Side-chain swaps in an antibody against a Chitinophaga helix-turn-helix protein

The site on this Chitinophaga helix-turn-helix protein poses a problem of mixed chemistry. Acidic and basic side chains lie among nonpolar ones on a mostly helical surface, so a binder must cover greasy patches without stranding nearby charges. All structures and binding outcomes described here come from prediction, and none from laboratory measurement.

Target sequence: MKKEKDKPNTLFNLHEVYSKMASIFREKVCEDCNWSQPTFYRKMRTKVPINRREKGRDYLSLAEERRIIEIKDEMNDTFVKTLDRCCR

Starting antibody variable domains: VH: EVQLQQSGAELVRAGSSVKMSCKASGYLFDLYSYNWVKQRPGQGLEWIGYINENFPLLKYNEKFKGKTTLTVDKSSSTAYMQLRSLTSEDSAVYFCARQETNDLGYWFDYWGQGTTLTVSS VL: DIQMTQTTSSLSASLGDRVTISCRASQDLDGYVNWYQQKPDGTVKLLIYYTDSLQSGVPSRFSGSGSGTDYSLTISNLEQEDIATYFCQQSFNMSRTFGGGTKLEIK

Structure prediction before any mutation:
Amino acid sequence: MKKEKDKPNTLFNLHEVYSKMASIFREKVCEDCNWSQPTFYRKMRTKVPINRREKGRDYLSLAEERRIIEIKDEMNDTFVKTLDRCCR
Amino acid sequence: EVQLQQSGAELVRAGSSVKMSCKASGYLFDLYSYNWVKQRPGQGLEWIGYINENFPLLKYNEKFKGKTTLTVDKSSSTAYMQLRSLTSEDSAVYFCARQETNDLGYWFDYWGQGTTLTVSS
Amino acid sequence: DIQMTQTTSSLSASLGDRVTISCRASQDLDGYVNWYQQKPDGTVKLLIYYTDSLQSGVPSRFSGSGSGTDYSLTISNLEQEDIATYFCQQSFNMSRTFGGGTKLEIK
């Protein structure tokens, strides 16, 4: 009986899942794109040009954008499974 | 509360393989990345790689690519590291560590107790 | 690759002293530096993350500072239990590079 420990409640677990998704997304993007964390935030804040521009070397490349969208799809599936597991 | 319990010491022959474990408890296993760190006797800490199979995240230090395989078993909340083609250079203590992350970066907030590997010729 | 250098490999100090351990990076890290303590029995724990954020449960006599390429861990009022090896780590990019460590001994 005394070997069981108090567990985090449902609200704590749900908050943890929702709160960590942004951080995990950033980590995955940084890994796949080979970015430092400052580079992630700089790229995130750089607007995509409407037409061809020689300035704005830091904007998302087509390959980077394509990979980021793939990551979003992979994470959507994982996120749903994690939410189901934490509270069912 | 948060605990990482690593498997016991290993004595193995050169040329063989070994698989060690890191069992997590007290939190949602799927949300975290698990890092492995090598420390030879009297030496510093050397990062091997990390895994979060759930999202998926897997990266090896290039030095350990080909030597090491990282896996997880979600149903038992356990991370594994396999080392192959063992030599005396692989004799070390191996740690697993949970990675916490947010906008301030990442850090290893909880560590296992370490697994000592001894490779005999 | 980012290199983390702790030029002092061993340091001796007296109980009650204020001790500073240095770590230098090969490039600007924008504050992404963590500090770990390894006790003589081999156990490792986090002390400080992101330059100066103190991990829960770590005594307030530990503090961190630095910017750019230069970072420091300070222990005020040194105690016997602070005998350990201290490692810095960069968290600037996806490589988890540690410094070589600084062993702290009590005179």
């Amino acid at each position: 009986m005394k070997k069981e420990k108090d567990k985090p409640n449902t609200l704590f677990n749900l908050h943890e899942v929702y709160s960590k998704m942004a951080s995990i997304f950033r980590e995955k993007v940084c890994e796949d794109c080979n970015w430092s964390q400052p580079t992630f935030y700089r790229k995130m804040r750089t607007k995509v040009p409407i037409n061809r521009r020689e300035k704005g070397r830091d904007y998302l490349s087509l390959a980077e954008e394509r990979r980021i969208i793939e990551i979003k799809d992979e994470m959507n599936d994982t996120f749903v499974k994690t939410l189901d597991r934490c509270c069912r | 509360e948060v605990q990482l319990q690593q498997s016991g010491a290993e004595l193995v022959r050169a040329g063989s393989s070994v698989k060690m474990s890191c069992k997590a408890s007290g939190y949602l296993f799927d949300l975290y990345s698990y890092n492995w760190v090598k420390q030879r006797p009297g030496q510093g800490l050397e990062w091997i790689g990390y895994i979060n199979e759930n999202f998926p995240l897997l990266k090896y230090n290039e030095k350990f690519k080909g030597k090491t395989t990282l896996t997880v078993d979600k149903s038992s909340s356990t991370a594994y590291m396999q080392l192959r083609s063992l030599t005396s250079e692989d004799s070390a203590v191996y740690f697993c560590a949970r990675q916490e992350t947010n906008d301030l970066g990442y850090w290893f907030d909880y560590w296992g107790q370490g697994t000592t590997l001894t490779v005999s010729s | 690759d980012i290199q983390m250098t702790q030029t002092t490999s061993s340091l001796s100090a007296s109980l009650g002293d204020r001790v500073t351990i240095s770590c230098r990076a090969s490039q600007d890290l924008d504050g992404y530096v963590n500090w770990y303590q390894q006790k003589p029995d081999g156990t490792v724990k986090l002390l400080i993350y992101y330059t100066d954020s103190l991990q829960s449960g770590v005594p307030s006599r530990f503090s961190g500072s630095g910017s750019g390429t230069d970072y420091s861990l300070t222990i005020s009022n040194l105690e016997q239990e602070d005998i350990a090896t201290y490692f810095c780590q960069q968290s600037f990019n996806m490589s988890r590079t540690f410094g070589g460590g600084t062993k702290l001994e009590i005179k």

Antibody residues are marked HC (heavy chain) or LC (light chain) and numbered sequentially along each chain. Residues without a chain label belong to the target. At the start, the HC loops lie across the helical stretches from Asn13 to Glu31 and from Met75 to Cys86, while the LC mainly meets Ser36, Gln37 and Pro38. Each variant is built from, and compared with, the best design so far.

The first variant combines HC L58G, HC K59L and LC D30R, and it ranks lower. In CDR-H2, HC Lys59 originally forms a salt bridge with Glu31, which HC Leu58 grazes, while LC Asp30 lies at the edge of Pro38. The variant cannot be placed reliably on the target, so its contacts are unknown and no single swap can be blamed.

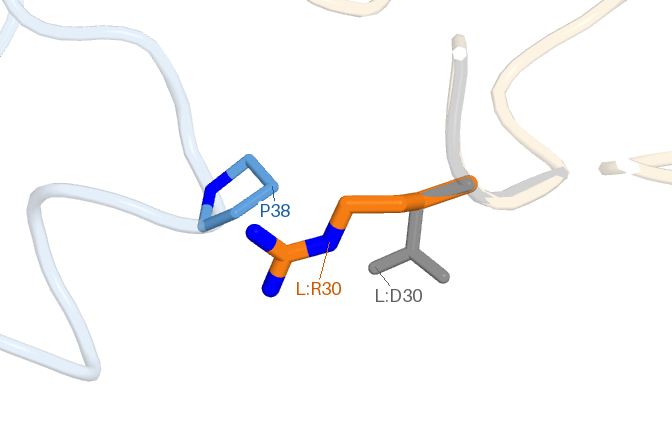
LC D30R near Pro38, with the variant laid onto the earlier design's pose, the old side chain in gray, the new one in orange and the target in blue. Only one of the repeated predictions is pictured each time, with dashes for its possible hydrogen bonds; only those that persist from model to model count as bonds in the text.

HC Y32E, HC N102L and LC Y32S together give a predicted loss. Beforehand, HC Tyr32 hydrogen-bonds to Glu16 and leans on Lys20, HC Asn102 makes a backbone hydrogen bond with Arg26, and LC Tyr32 covers Gln37 and Pro38. The new binding geometry is uncertain. Removing both rings and bringing an acid near Glu16 are plausible costs.

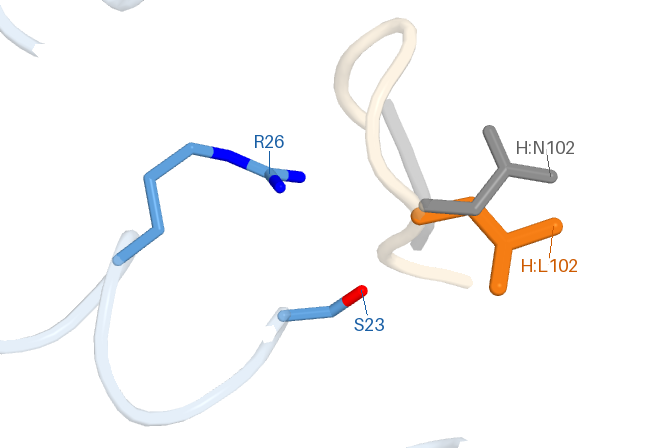
HC N102L with Ser23 and Arg26.

With LC S91D, in CDR-L3, predicted binding is greatly improved, and this becomes the best design so far. Aspartate keeps serine's backbone hydrogen bond with Gln37, so the local contacts do not explain the gain. The visible changes lie elsewhere: HC Thr101 gains a hydrogen bond to Glu27, and Glu31 trades its salt bridge with HC Lys59 for contact with HC Leu57 and a backbone hydrogen bond with HC Leu58.

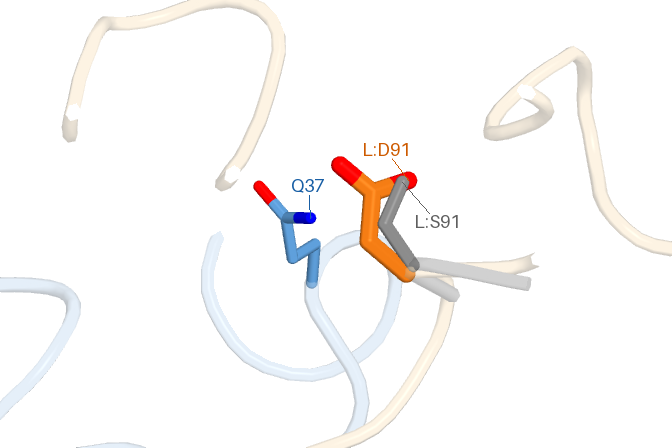
LC S91D with Gln37.

HC Y32A, in CDR-H1, makes the antibody less likely to bind, by the model. Alanine reaches neither Glu16 nor Lys20, and the return of the HC Lys59 salt bridge does not make up the difference. The tyrosine probably helps by laying its ring against the lysine's hydrocarbon stem while its hydroxyl meets the glutamate.

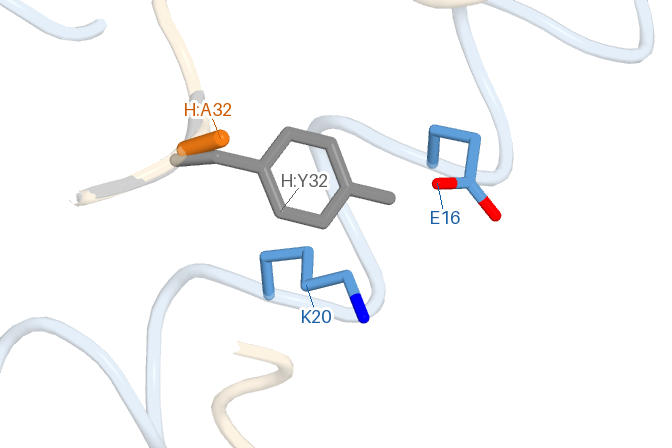
HC Y32A with Glu16 and Lys20.

HC Y50S also ranks lower. In the best design so far, this CDR-H2 tyrosine only brushes Glu27 and Glu31, and serine has no lasting contact. Other links disappear too: HC Leu58 with Glu31, HC Asp103 with Tyr41, and LC Met94 with Cys30. The ring may therefore support the surrounding loops.

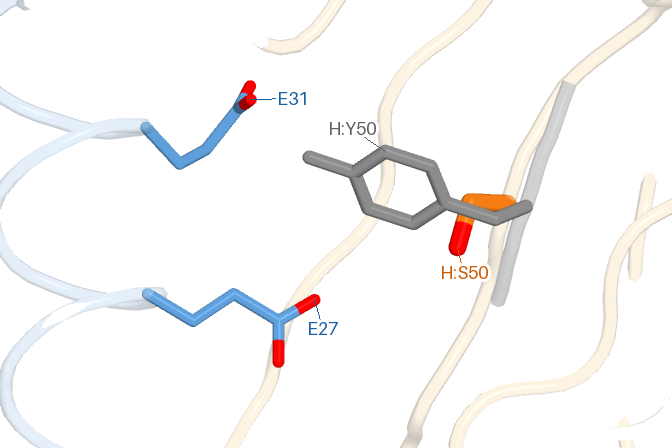
HC Y50S with Glu27 and Glu31.

Combining HC F108L, LC S53N and LC D91N reduces predicted binding. The first two positions have no consistent target contact before or after. LC Asn91 keeps the backbone bond with Gln37 and adds a side-chain one, while HC Thr101 switches its hydrogen bond from Glu27 to Arg26. The lost charge may matter, but so may the loss of bulk at the base of CDR-H3.

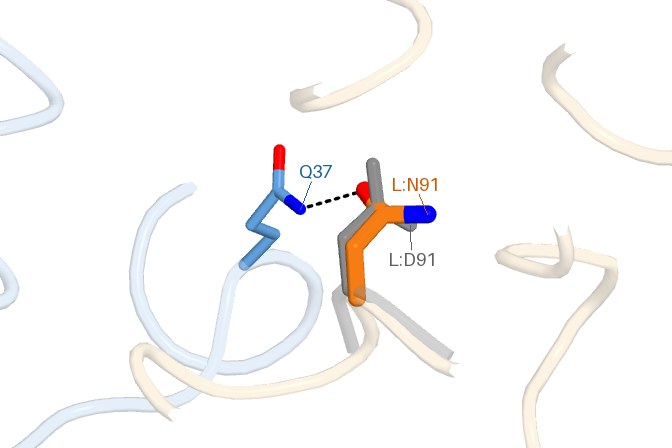
LC D91N with Gln37.

HC Y32H, HC N54G and HC D103E leave predicted binding about unchanged. HC His32 loses the bond to Glu16 and only skims Lys20. HC Gly54 keeps a backbone bond with Thr78 but gives up the bond to Thr82, and HC Glu103 loses the backbone bond with Tyr41. LC Asp91, meanwhile, gains a side-chain bond to Gln37. The lost bonds may be dispensable, or the changes may offset one another.

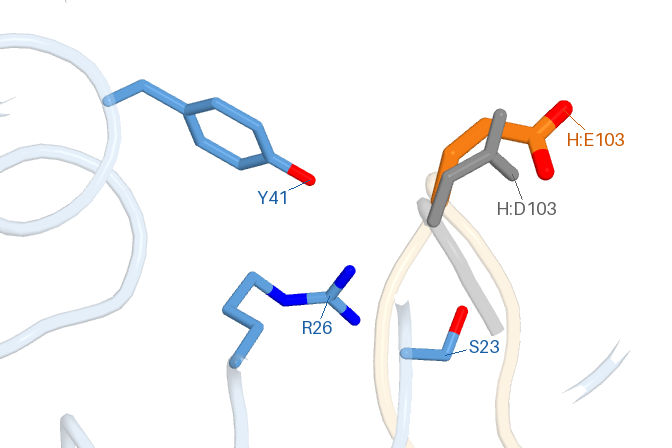
HC D103E with Ser23, Arg26 and Tyr41.

HC T101L, in CDR-H3, brings a predicted gain and is carried forward. Threonine touches Ser23 and hydrogen-bonds to Glu27. Leucine cannot make that bond, but it stays against both residues and extends to Lys20 and Ile24. Covering this nonpolar part of the helix appears to be worth more than an exposed hydrogen bond. LC Asp91 also gains its side-chain bond to Gln37, while HC Asp103 lets go of Tyr41.

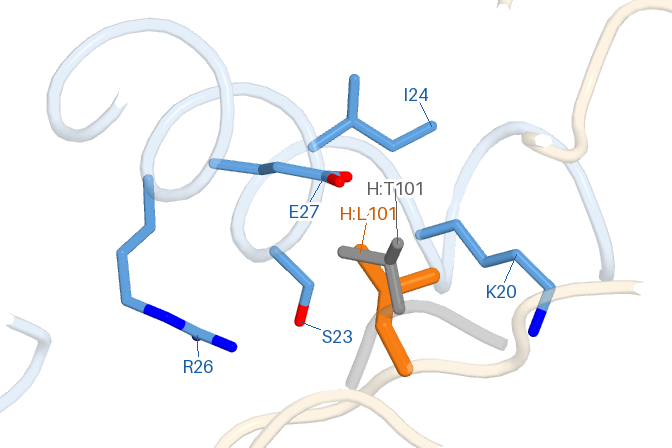
HC T101L with Lys20, Ser23, Ile24, Arg26 and Glu27.

HC L31P causes a large predicted loss. The CDR-H1 leucine rests against Glu16, Val17, Lys20 and Ile24, spanning successive turns of the helix, and with proline the model finds no dependable arrangement of the complex. Proline has less reach and restricts the backbone, so it may both uncover this patch and distort the loop.

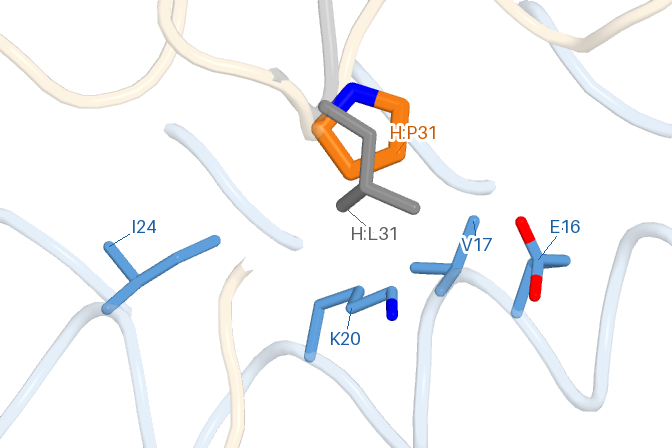
HC L31P with Glu16, Val17, Lys20 and Ile24.

LC F92W ranks about level with the best design so far and is not kept. Tryptophan, like phenylalanine, lies against Ser36 and Pro38 and makes a backbone-to-backbone hydrogen bond with Gln37. The larger ring seems to fit without finding anything more to hold.

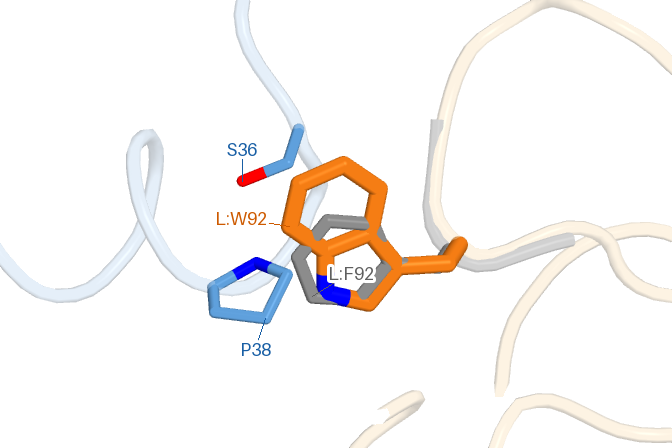
LC F92W with Ser36 and Pro38.

After HC F55M, the antibody is far less likely to bind, by the model. The CDR-H2 phenylalanine nestles among Ile24, Met75, Thr78 and Phe79, where two stretches of the target meet. The methionine variant has no trustworthy placement. Because methionine is also nonpolar, the result suggests that this spot needs the breadth and rigidity of a ring.

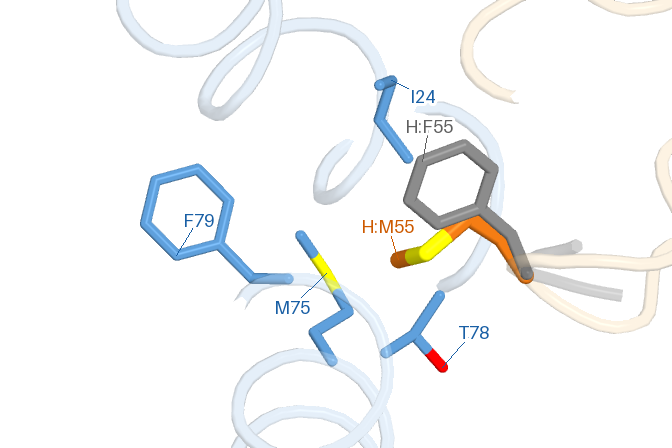
HC F55M with Ile24, Met75, Thr78 and Phe79.

LC Y32F, in CDR-L1, reduces predicted binding. Both rings sit against Gln37 and Pro38, and the only other change relieves a close approach between the positive charges of HC Lys74 and Arg85. The contacts do not account for the loss, though the comparison points to some role for the hydroxyl.

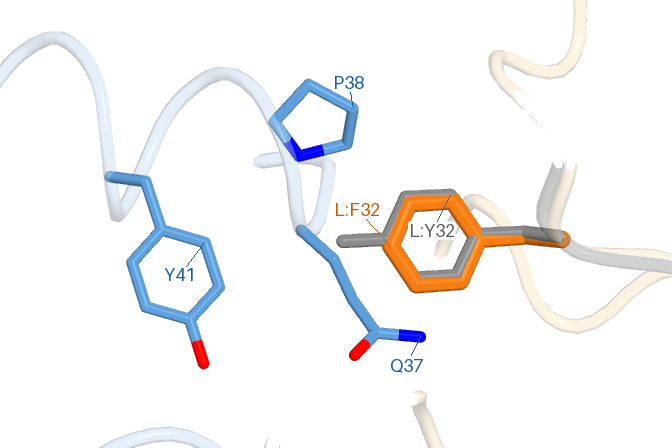
LC Y32F with Gln37, Pro38 and Tyr41.

The variant with HC P56G, HC D103E and LC M94Q ranks higher, and all three swaps are carried forward. HC Gly56 keeps proline's backbone bond with Lys28, and HC Glu103 restores the backbone bond with Tyr41. LC Met94 lies against Glu27, Cys30 and Glu31, whereas glutamine keeps the latter two and hydrogen-bonds to the backbone of Cys30 and Trp35. An amide plausibly suits this helix end, where backbone groups need partners, but the swaps cannot be credited separately.

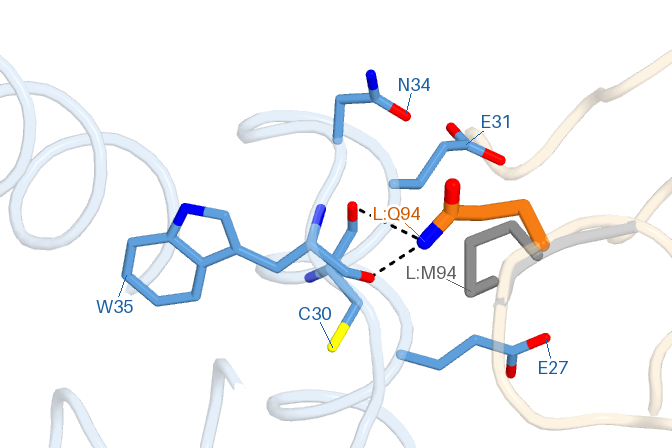
LC M94Q with Glu27, Cys30, Glu31, Asn34 and Trp35.

HC Q99H, in CDR-H3, gives a predicted loss. Histidine hydrogen-bonds to Glu27 just as glutamine does, but CDR-H2 contacts shift: HC Leu58 loses its backbone bond with Glu31 and HC Phe55 gains one with Lys28. The stiffer ring may fit less well, although the contacts give no clear cause.

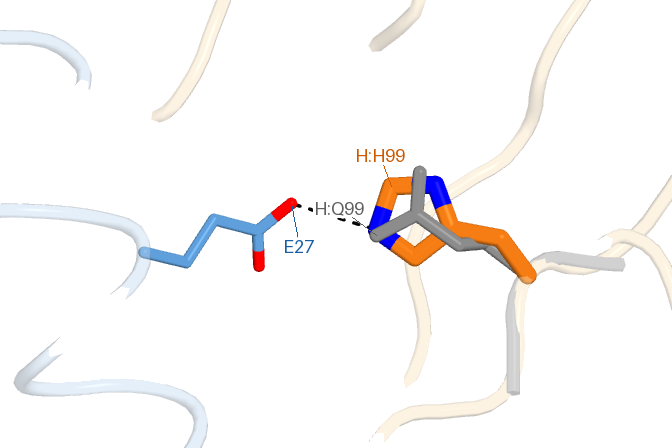
HC Q99H with Glu27.

Predicted binding is essentially unchanged by HC L28I, which is not kept. In CDR-H1, leucine touches Asn13 and Cys86, and isoleucine retains only Asn13. The contact with Cys86 thus appears to contribute little.

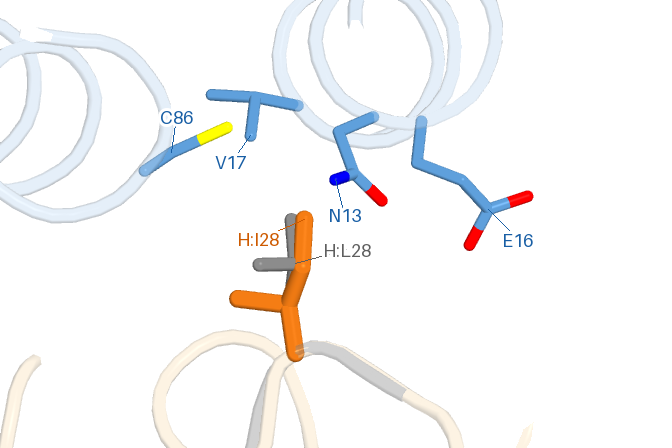
HC L28I with Asn13, Glu16, Val17 and Cys86.

HC D30Q, HC L57H and LC F92I together rank lower. Neutral HC Gln30 gives up the salt bridge with Arg85, and HC Asn54 also loses its bond to that arginine. HC His57 gains a hydrogen bond to Glu27 but leaves Glu31, as does HC Tyr50. LC Ile92 holds Gln37 and Pro38 but no longer reaches Ser36. Any of these losses could contribute.

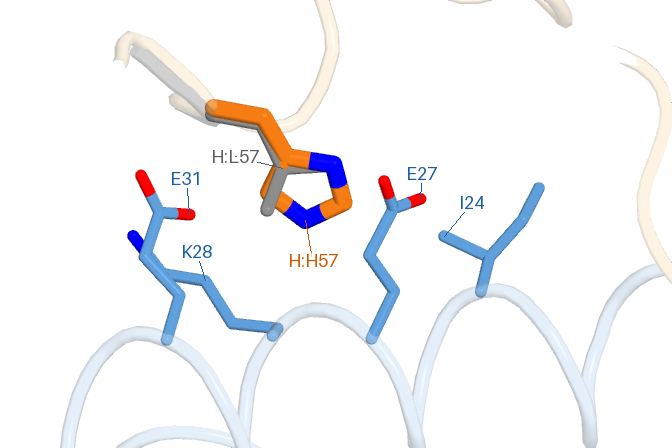
HC L57H with Ile24, Glu27, Lys28 and Glu31.

LC D30Y makes no appreciable difference to predicted binding and is not kept. Aspartate and tyrosine both rest against Pro38, which suggests that this CDR-L1 position has little preference between a small acid and a large ring.

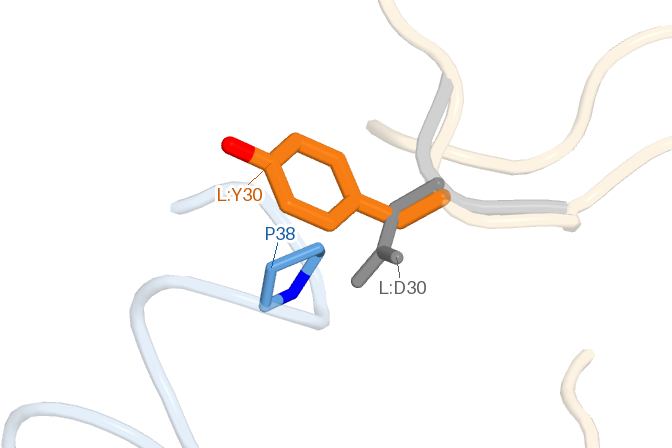
LC D30Y with Pro38.

With HC G26R, the ranking stays about the same, and the swap is not kept. Glycine at this edge of CDR-H1 only grazes Pro8, and arginine finds no steady partner. HC Tyr27 picks up Lys7 and Pro8, and HC Leu28 exchanges Cys86 for Glu16, with no evident net benefit.

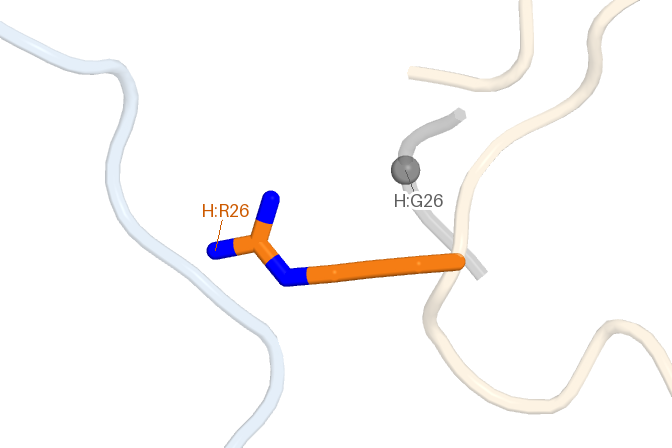
HC G26R, with the old binder laid onto the new pose and no target residue close enough to be drawn.

The best design overall carries HC P56G, HC T101L, HC D103E, LC S91D and LC M94Q. It ranks far higher than the start for predicted binding, and its interface is modelled with confidence.

Final sequence: VH: EVQLQQSGAELVRAGSSVKMSCKASGYLFDLYSYNWVKQRPGQGLEWIGYINENFGLLKYNEKFKGKTTLTVDKSSSTAYMQLRSLTSEDSAVYFCARQELNELGYWFDYWGQGTTLTVSS VL: DIQMTQTTSSLSASLGDRVTISCRASQDLDGYVNWYQQKPDGTVKLLIYYTDSLQSGVPSRFSGSGSGTDYSLTISNLEQEDIATYFCQQDFNQSRTFGGGTKLEIK

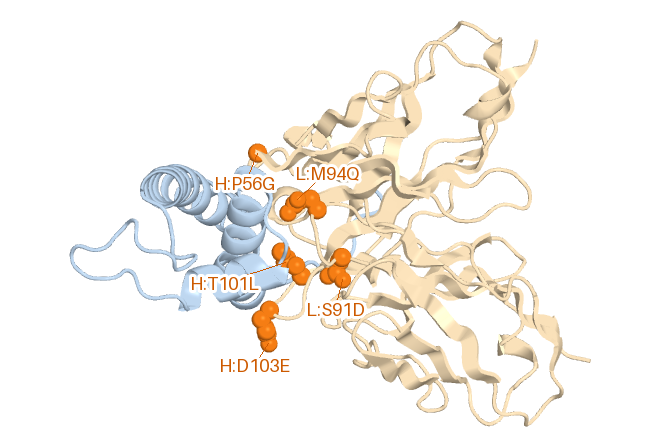
The whole final complex, with the target in pale blue, the binder in pale orange and side chains that differ from the start as orange spheres.

For this target, the predictions favor nonpolar cover of the surface around Val17, Lys20, Ile24 and Met75, supplied by leucines at HC 31 and HC 101 and a phenylalanine ring at HC 55. They also favor tyrosines at HC 32, HC 50 and LC 32, aspartate at LC 91 beside Gln37, and glutamine at HC 99 facing Glu27. Glycine at HC 56, glutamate at HC 103 and glutamine at LC 94 are supported only as a set. Salt bridges from HC Asp30 to Arg85, HC Glu100 to Lys20 and LC Arg96 to Glu27 complete the modelled interface, though none is tested alone.

HC 26, HC 28, LC 30 and LC 92 tolerate the single swaps tried, without predicted benefit. The predictions argue most strongly against proline at HC 31 and a flexible methionine in place of the HC 55 ring. They also disfavor shrinking the HC tyrosines to small side chains, removing the hydroxyl of LC Tyr32 and placing histidine at HC 99.